# Fitting a helical minibinder to twitching motility protein

An isoleucine stood out from a helix of the target, twitching motility protein from Pseudomonadota, offering a greasy knob among mostly polar neighbours. An 82-residue minibinder lay across it, and a script made substitutions in that binder, each time starting from the running best. Every structure here was computed, and every verdict on binding came from a prediction about the interface, with nothing measured.

Target sequence: MDLNSLLTYAREHNASDLHLACGYPPIVRIGGVMQKLNVSQLTTEDIEKIFFSIANEQQAEIFKQDLELDFAIESNKFRYRSNIYSTINGPSIAIRIISDKIRNLQELMVPAVVERFTKIKKGLVVVTGATGSGKSTTLAAMIEHINTQYSKHIITIEDPIEYKFTSNKSLINQKEVGANTHSFAKALKSALRENPDIIMIGELRDLETIQLALTAAETGHLVFGTLHTSSAAKTIDRIVDVFPTNDKPMIRTMLASSLEGIISQALLPKPNGNERVAAYEVLIANSAIRNLIRENKLYQVSSLMQIGSKQGMVLMDQSINALYSKGMVSEEVARDYAAQLNNKEEQPKTSENLASPFTYQDNEF

Starting binder: DEEESEEEEELAEEMKEVIEEVQEALEELGMDPDDAEDIAEFIEDVFEEADNPEEKKEILEFAKEFLENLKEEVEKQKKKKQ

Co-folded model of the target and the binder:
């Protein structure tokens, strides 16, 4: 039994994930149901042999030290997002089966305004959502749109790489943290000397990376980044909140100057139960929005978005209601999801200098 | 036709009053006058771009609610100074 055969089986049967756990046969998830393959149980040695056959020395050392490692697997021209982790029963490997097709913006039915972000010359565009919300799929579609329509140099920095691009009208150079660079910050510093037009940062993970992204956006680059936040206002707050209190006014000024837009995304179950559809919230940074960001008036940012539809702004509840009206989500799903988003709508805060930390929580319907 | 024009003129005058108060409230909260003007102008531009008087009324009601929220924030700021 080898890994390539297991991955081929998983793909042929439309599995979403493959699991290799000590004491069990290989397990696939098909249609949401975990199913054991009818083969021998895996041992610790089997799982280690598989991992070390595909890991480089650095990855092997990181796993030995950290007991957990995210890594990529390539098999028969397909790329898989994977994690090896230690358990009471030995190591286990979780492998996500991801479509090898990069869907275009039209297939994703993104708001038409999303395409406009692919045309701008510089600035920061952030795509947000919980794990599994489709934000990486949307970002990949935006990069592929640029690749086929414009003549640009695109650098990506990812951990791990989820989609492999083939350069078309643009030159795309993808860098994976751990394999092609040591960190987001180090890769981003180097990217500024690699003559890119566009920099895609897989996650705005820490203070140094965010600071470099803002600087790059101000100095002539179009920068895409991701966060796990659920709304445009929360995204702005999350970016600022990474910094010490004394630095926050400066960061608000930099963000107000460099931000061009925020796309927040959620996946909702369709009524048929087998498919999901995306809902979007879009912020466009016009002069009024920029001024509210600078002055830390995030309640008013969301308020202005309500009337910004002709400029392409849309709130998450508006997007969900539109899907319900089209029959693409059930009434229960629309109400439950909108209520969860709106339950955190609070009265304006008196102090404004209180931190508003976002809690990362995956919401599955 | 003349009734629609008179109604729209009345809505426009009311919007101008609300927008002036929005700008004043933002400045009282400490915002730079030019920045406050940009926010007020955005709301006014949306109002002027509305397709019909019913949409203009909805935007006017939004502007009034926006102003009310700003006034509440001004009051909270005054209480903290005391």
């Amino acid at each position: 039994m080898d890994l390539n055969s297991l991955l081929t089986y998983a793909r042929e049967h439309n599995a979403s994930d493959l699991h290799l756990a000590c004491g069990y046969p290989p397990i696939v998830r098909i249609g949401g149901v975990m199913q054991k393959l009818n083969v021998s149980q895996l041992t610790t040695e089997d799982i280690e042999k598989i991992f070390f056959s595909i890991a480089n020395e650095q990855q092997a050392e990181i796993f030995k030290q950290d007991l957990e490692l995210d890594f990529a697997i390539e098999s028969n021209k397909f790329r898989y997002r994977s994690n090896i982790y230690s358990t009471i029963n030995g190591p286990s490997i979780a492998i996500r089966i991801i479509s090898d097709k990069i869907r275009n913006l039209q297939e994703l039915m993104v708001p038409a305004v999303v395409e406009r972000f692919t045309k701008i010359k510089k600035g920061l565009v952030v795509v947000t959502g919980a794990t599994g919300s489709g934000k990486s799929t949307t970002l990949a579609a935006m990069i592929e749109h640029i690749n086929t329509q414009y003549s640009k140099h695109i650098i990506t920095i990812e951990d791990p790489i989820e989609y492999k691009f083939t350069s078309n009208k643009s030159l795309i150079n993808q860098k994976e943290v751990g394999a092609n660079t040591h960190s987001f910050a180090k890769a981003l510093k180097s990217a500024l000397r690699e003559n890119p037009d566009i920099i895609m940062i897989g996650e705005l993970r820490d203070l140094e990376t965010i600071q470099l992204a803002l600087t790059a956006a101000e100095t002539g680059h179009l920068v895409f980044g991701t966060l796990h936040t659920s709304s445009a206002a929360k995204t702005i707050d999350r970016i600022v909140d990474v910094f010490p209190t004394n630095d926050k006014p400066m960061i608000r000024t930099m963000l107000a100057s460099s931000l061009e837009g925020i796309i927040s995304q959620a996946l909702l179950p369709k009524p048929n139960g087998n498919e999901r559809v995306a809902a979007y919230e879009v912020l466009i940074a016009n002069s009024a929005i920029r001024n509210l960001i600078r002055e830390n008036k995030l309640y008013q940012v969301s308020s202005l978005m309500q009337i910004g539809s002709k400029q392409g702004m849309v709130l998450m509840d508006q997007s969900i209601n539109a899907l319900y009206s089209k029959g693409m989500v059930s009434e229960e799903v629309a109400r439950d999801y909108a209520a969860q988003l709106n339950n955190k709508e609070e009265q304006p805060k008196t102090s404004e200098n209180l931190a508003s930390p976002f809690t990362y929580q995956d919401n599955e319907f | 036709d003349e009734e629609e024009s008179e109604e729209e003129e009345e809505l426009a005058e009311e919007m101008k009053e609300v927008i002036e108060e929005v700008q004043e409230a933002l400045e009282e909260l400490g915002m730079d006058p030019d920045d406050a003007e940009d926010i007020a102008e955005f709301i006014e531009d949306v109002f002027e771009e509305a397709d019909n008087p019913e949409e203009k009324k909805e935007i006017l009601e939004f502007a009034k609610e926006f102003l009310e929220n700003l006034k509440e924030e001004v009051e909270k700021q005054k209480k903290k100074k005391q």

The knob was target Ile307, part of a nonpolar patch with Ala288, Leu292 and Leu304. The binder covered this patch with Ile39, Phe42, Ile43 and Val46 from helix 2, and Phe62 and Phe66 from helix 3. Around the rim, binder Asp35, Asp51 and Glu73 formed salt bridges with target Arg294, Lys310 and Lys297, respectively.

## Along helix 2

The first mutant, Glu48Asp, left predicted binding essentially unchanged. Neither acid made lasting contact with the target, so shortening this helix 2 side chain had little to disturb. The starting design remained the running best.

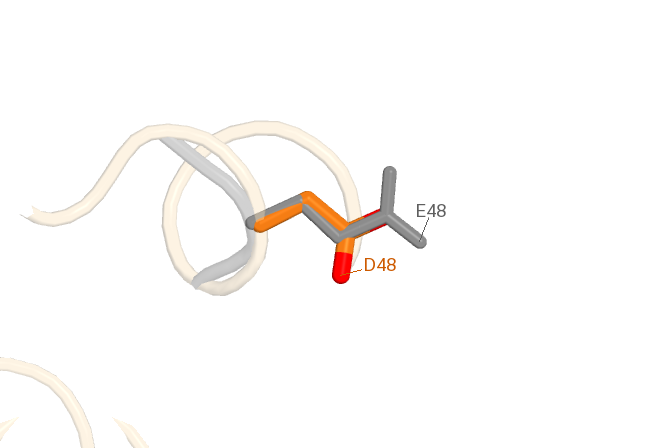
Glu48Asp is overlaid with the old side chain in gray and the new in orange, with no target residue (blue in the close-ups) near enough to draw. Throughout, dashed lines are the polar contacts of just the one model drawn; a bond that most other predictions lack is treated as absent in the text.

Ile39Tyr sharply reduced predicted binding. The binder's isoleucine had nestled against target Ala288, Asn291 and Leu292, whereas the mutant could not be placed reliably on the target. A large ring with a polar tip was probably too much for a space that suited a compact aliphatic group.

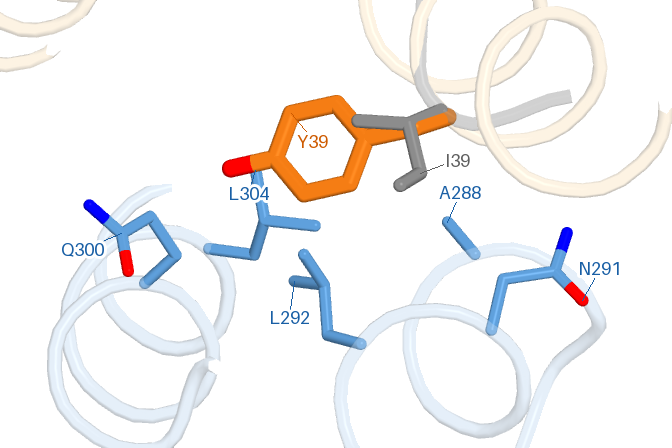
Ile39Tyr is laid onto the earlier pose beside target Ala288, Asn291, Leu292, Gln300 and Leu304.

## The polar rim and the loop before helix 2

With Asp35Tyr/Asn52Thr/Phe62Tyr, predicted binding stayed about level, and the mutant was set aside. On helix 2, Tyr35 kept the backbone hydrogen bond to target Asn291 and lay against Arg294 and Glu295. This cost the salt bridge to Arg294 but also removed a negative charge from beside Glu295, effects that may have cancelled. On helix 3, the ring at 62 left target Ser303, Leu304 and Ile307 for Gln306. Binder loop position 52 had no stable partner in either form.

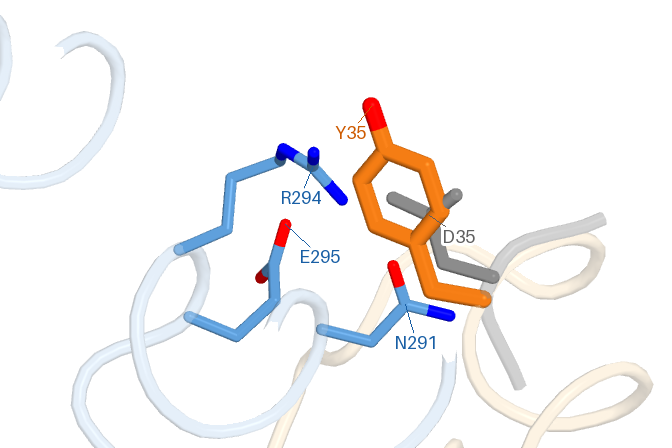
Asp35Tyr is shown with target Asn291, Arg294 and Glu295.

Asp32Leu improved predicted binding and became the running best. The contacts did not explain why, since neither residue at this loop position held on to the target. One possibility is that a very acidic binder benefited from shedding a charge on the side facing target Glu295.

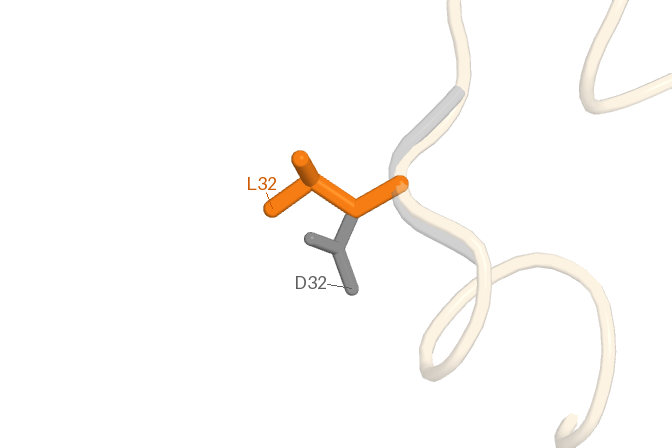
Asp32Leu is overlaid on the new pose, with no target residue close enough to appear.

Asp35Ser/Phe62Tyr/Leu70Ile also improved predicted binding, and these substitutions were carried forward along with Leu32. Binder Ser35 gave up the salt bridge to target Arg294 and hydrogen-bonded to Glu295, a natural partner for a small hydroxyl. On helix 3, Tyr62 rested against target Gln306 and Ile307, leaving Ser303 and Leu304, while Ile70 kept leucine's contact with target Gln300 and added a backbone hydrogen bond.

The whole binder shifted as well. Its Leu29 gained a backbone hydrogen bond to target Lys297, and its Met31 reached Asn291 and Leu292, although hydrogen bonds to target Ser287 and Lys310 were lost. No single substitution could be credited with the gain.

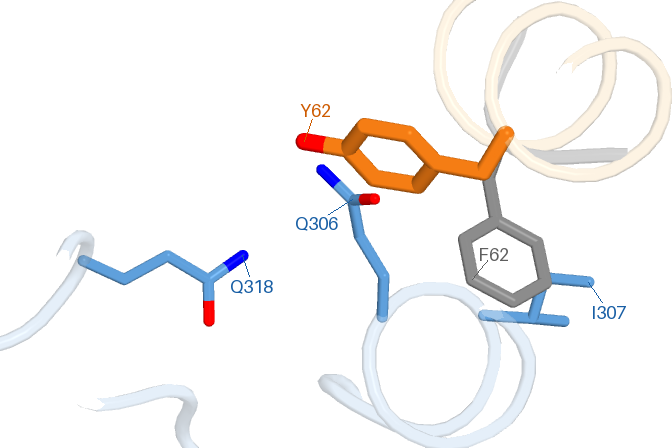
Phe62Tyr is overlaid on the new pose near target Gln306, Ile307 and Gln318.

## The nonpolar patch and its outskirts

Predicted binding was greatly reduced by Asp38Lys/Ile39Val/Phe66Arg, and no dependable model of the complex emerged. Binder Asp38 had only grazed target Asn291, but Ile39 had covered Ala288 and Leu292, and Phe66 had spanned Gln300, Ser303, Leu304 and Ile307. Trimming one hydrophobic side chain and putting a charge in place of another could each have undermined the patch, though the effects could not be separated.

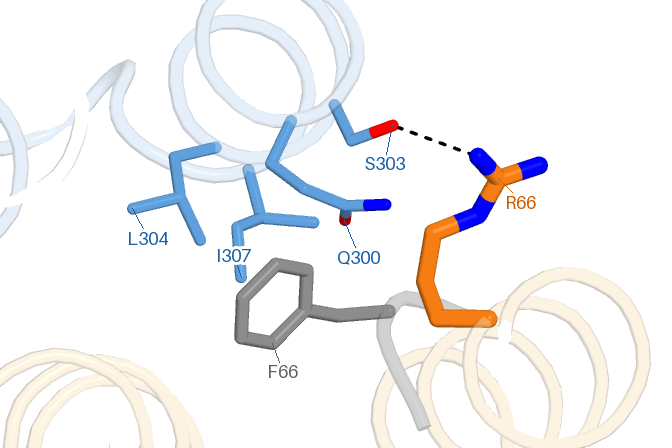
Phe66Arg is shown with target Gln300, Ser303, Leu304 and Ile307.

Lys80Ala made no appreciable difference to predicted binding and was not kept. Near the end of helix 3, neither lysine nor alanine engaged the target consistently, so the charge seemed dispensable.

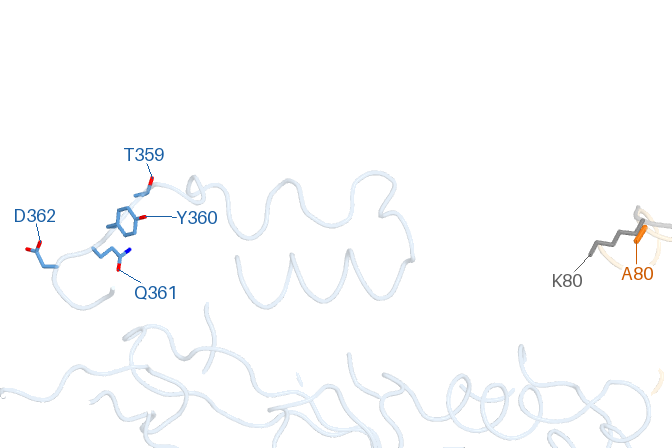
Lys80Ala is shown with target Thr359, Tyr360, Gln361 and Asp362.

Leu29Gly/Met31Ile/Lys80Asp brought a large reduction in predicted binding. In helix 1, Gly29 retained the backbone hydrogen bond to target Lys297 but had no side chain to lay against it. In the loop, Ile31 still touched target Glu295 and Lys297 but lacked methionine's reach to Asn291 and Leu292. Binder Ile70 also lost hold of target Gln300, while position 80 stayed unengaged. Thinner packing at 29 and 31 was a plausible cause, perhaps compounded by glycine loosening the helix.

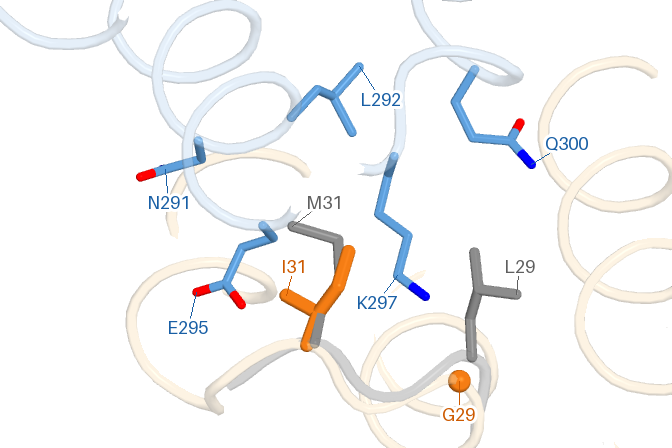
Met31Ile and Leu29Gly appear beside target Asn291, Leu292, Glu295, Lys297 and Gln300.

After Phe42Trp, predicted binding was much the same, and the running best kept its phenylalanine. That helix 2 ring already met target Ala288, Leu304, Ile307 and Gln311. Tryptophan preserved those contacts, extended to Asn286 and Gly308, and hydrogen-bonded to Gln311. There was evidently room for a larger ring, but touching more of the target brought no clear advantage.

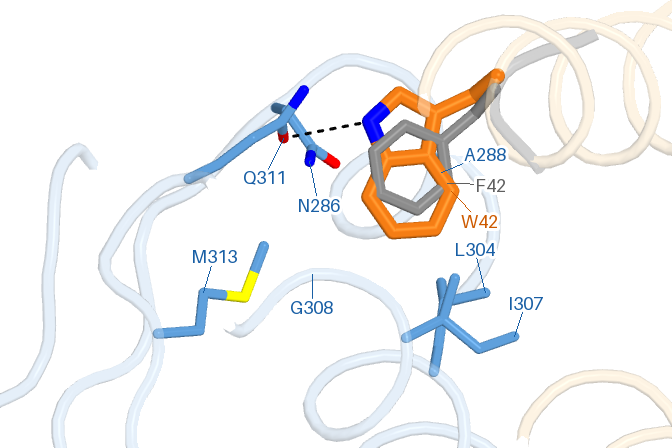
Phe42Trp is shown among target Asn286, Ala288, Leu304, Ile307, Gly308, Gln311 and Met313.

Ser35Asn/Phe66Met/Lys76His reduced predicted binding steeply. Binder Asn35 still hydrogen-bonded to target Glu295 and added a backbone bond to Asn291, and position 76 on helix 3 remained without a steady partner. Met66 kept target Ser303, Leu304 and Ile307 but lost Gln300, which also lost its backbone hydrogen bonds with binder Asn69 and Ile70. A flexible methionine may have supported this stretch less well than a flat ring, although that substitution was never tried alone.

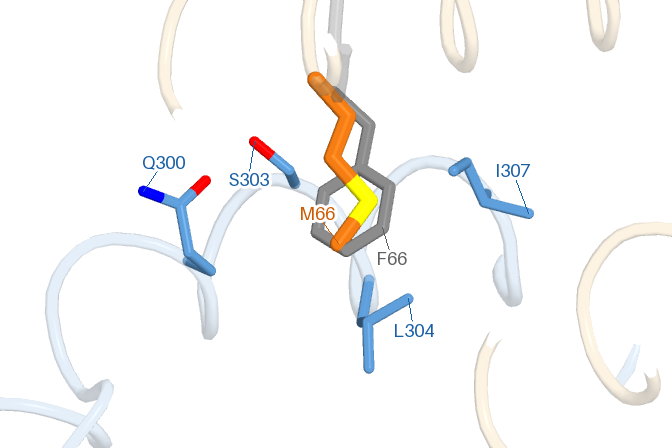
Phe66Met is shown with target Gln300, Ser303, Leu304 and Ile307.

## Around target Glu295 and Asn291

Leu32Phe/Ile59Leu/Glu65Asp reduced predicted binding. In the shifted pose of the running best, Leu32 leaned on target Glu295 and made a backbone hydrogen bond to it, and Phe32 did likewise. On helix 3, Leu59 gained a contact with target Ile307, while Asp65 lost glutamate's faint touch on Gln306. Hydrogen bonds from binder Asn69 and Glu73 to target Gln300 disappeared, which may have mattered more than these local changes.

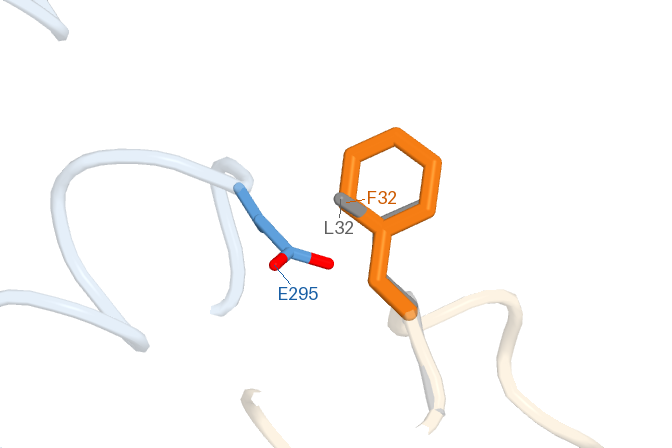
Leu32Phe is shown next to target Glu295.

For Leu32Asn/Ser35Asp/Lys80Ala, predicted binding was again reduced. Binder Asn32 kept the backbone hydrogen bond to target Glu295 but lost leucine's packing. Asp35 recovered the salt bridge to target Arg294 at the price of placing a like charge beside Glu295. Since Lys80Ala had been neutral alone, the loss probably came from position 32, position 35 or both.

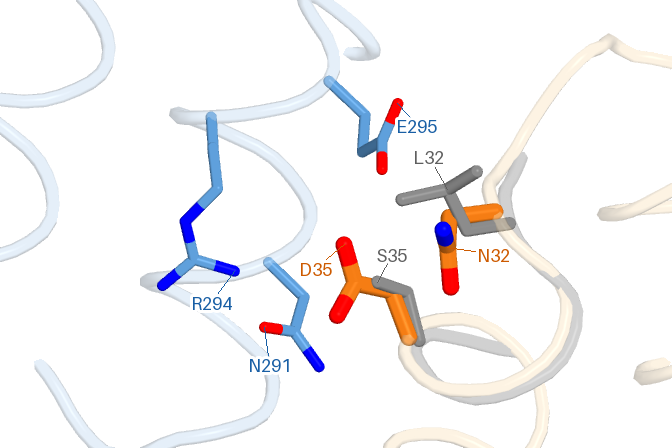
Ser35Asp and Leu32Asn appear with target Asn291, Arg294 and Glu295.

Asp38Trp/Phe42Met/Phe66Tyr severely reduced predicted binding and left the binder's placement uncertain. It put a bulky ring where Asp38 had just brushed target Asn291, removed the ring at 42, and added a hydroxyl to the ring at 66. Both phenylalanines had covered target Leu304 and Ile307, so disrupted packing was a reasonable guess, but there were no reliable new contacts to confirm it.

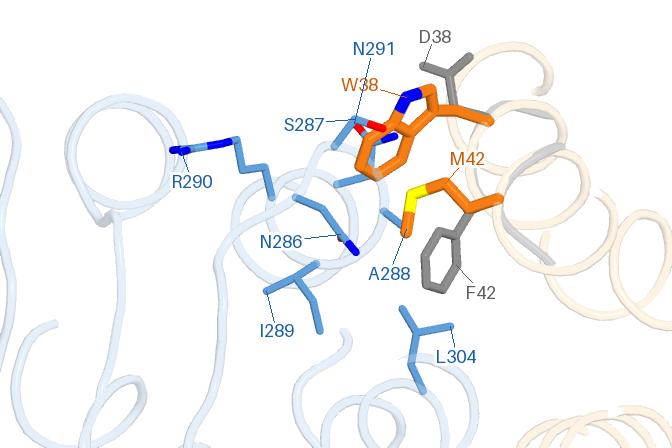
Phe42Met and Asp38Trp are laid onto the earlier pose near target Asn286 through Asn291 and Leu304.

## The interface as a whole

The best design combined Asp32Leu with Asp35Ser/Phe62Tyr/Leu70Ile, and its predicted binding was greatly improved over the start, with a confidently modelled interface.

Final binder: DEEESEEEEELAEEMKEVIEEVQEALEELGMLPDSAEDIAEFIEDVFEEADNPEEKKEILEYAKEFLENIKEEVEKQKKKKQ

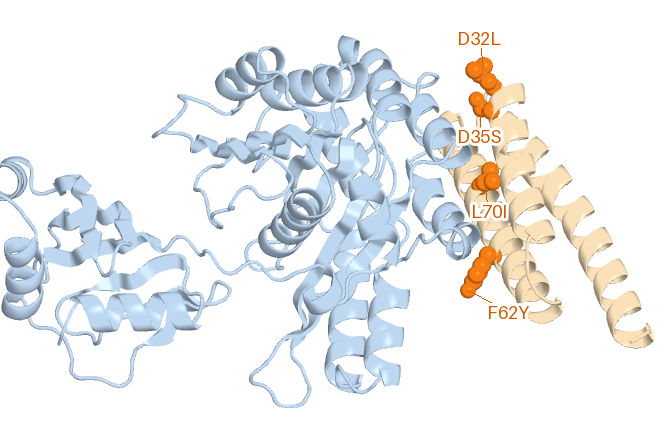
The final complex has the target in pale blue, the binder in pale orange and the side chains that differ from the start as orange spheres.

The predictions favored a hydrophobic core over target Ala288, Leu292, Leu304 and Ile307. On the binder, that meant a compact isoleucine at 39, an aromatic ring at 42 (phenylalanine or tryptophan) and phenylalanine at 66, flanked by Ile43, Val46 and Tyr62.

At the rim, they favored uncharged binder residues around target Glu295 and Lys297: leucines at 29 and 32, a long methionine at 31 and a small hydrogen-bonding serine at 35. Binder Asn69, Ile70 and Glu73 held target Gln300, and the acids Asp51 and Glu55 paired with target Lys310.

The clearest thing to avoid was tyrosine at binder position 39. The predictions also went against mutants that replaced Phe66, shortened the reach of 29 and 31, returned an acid to 35 or lost hydrogen bonds to target Gln300, though each of those lessons came from substitutions made in combination.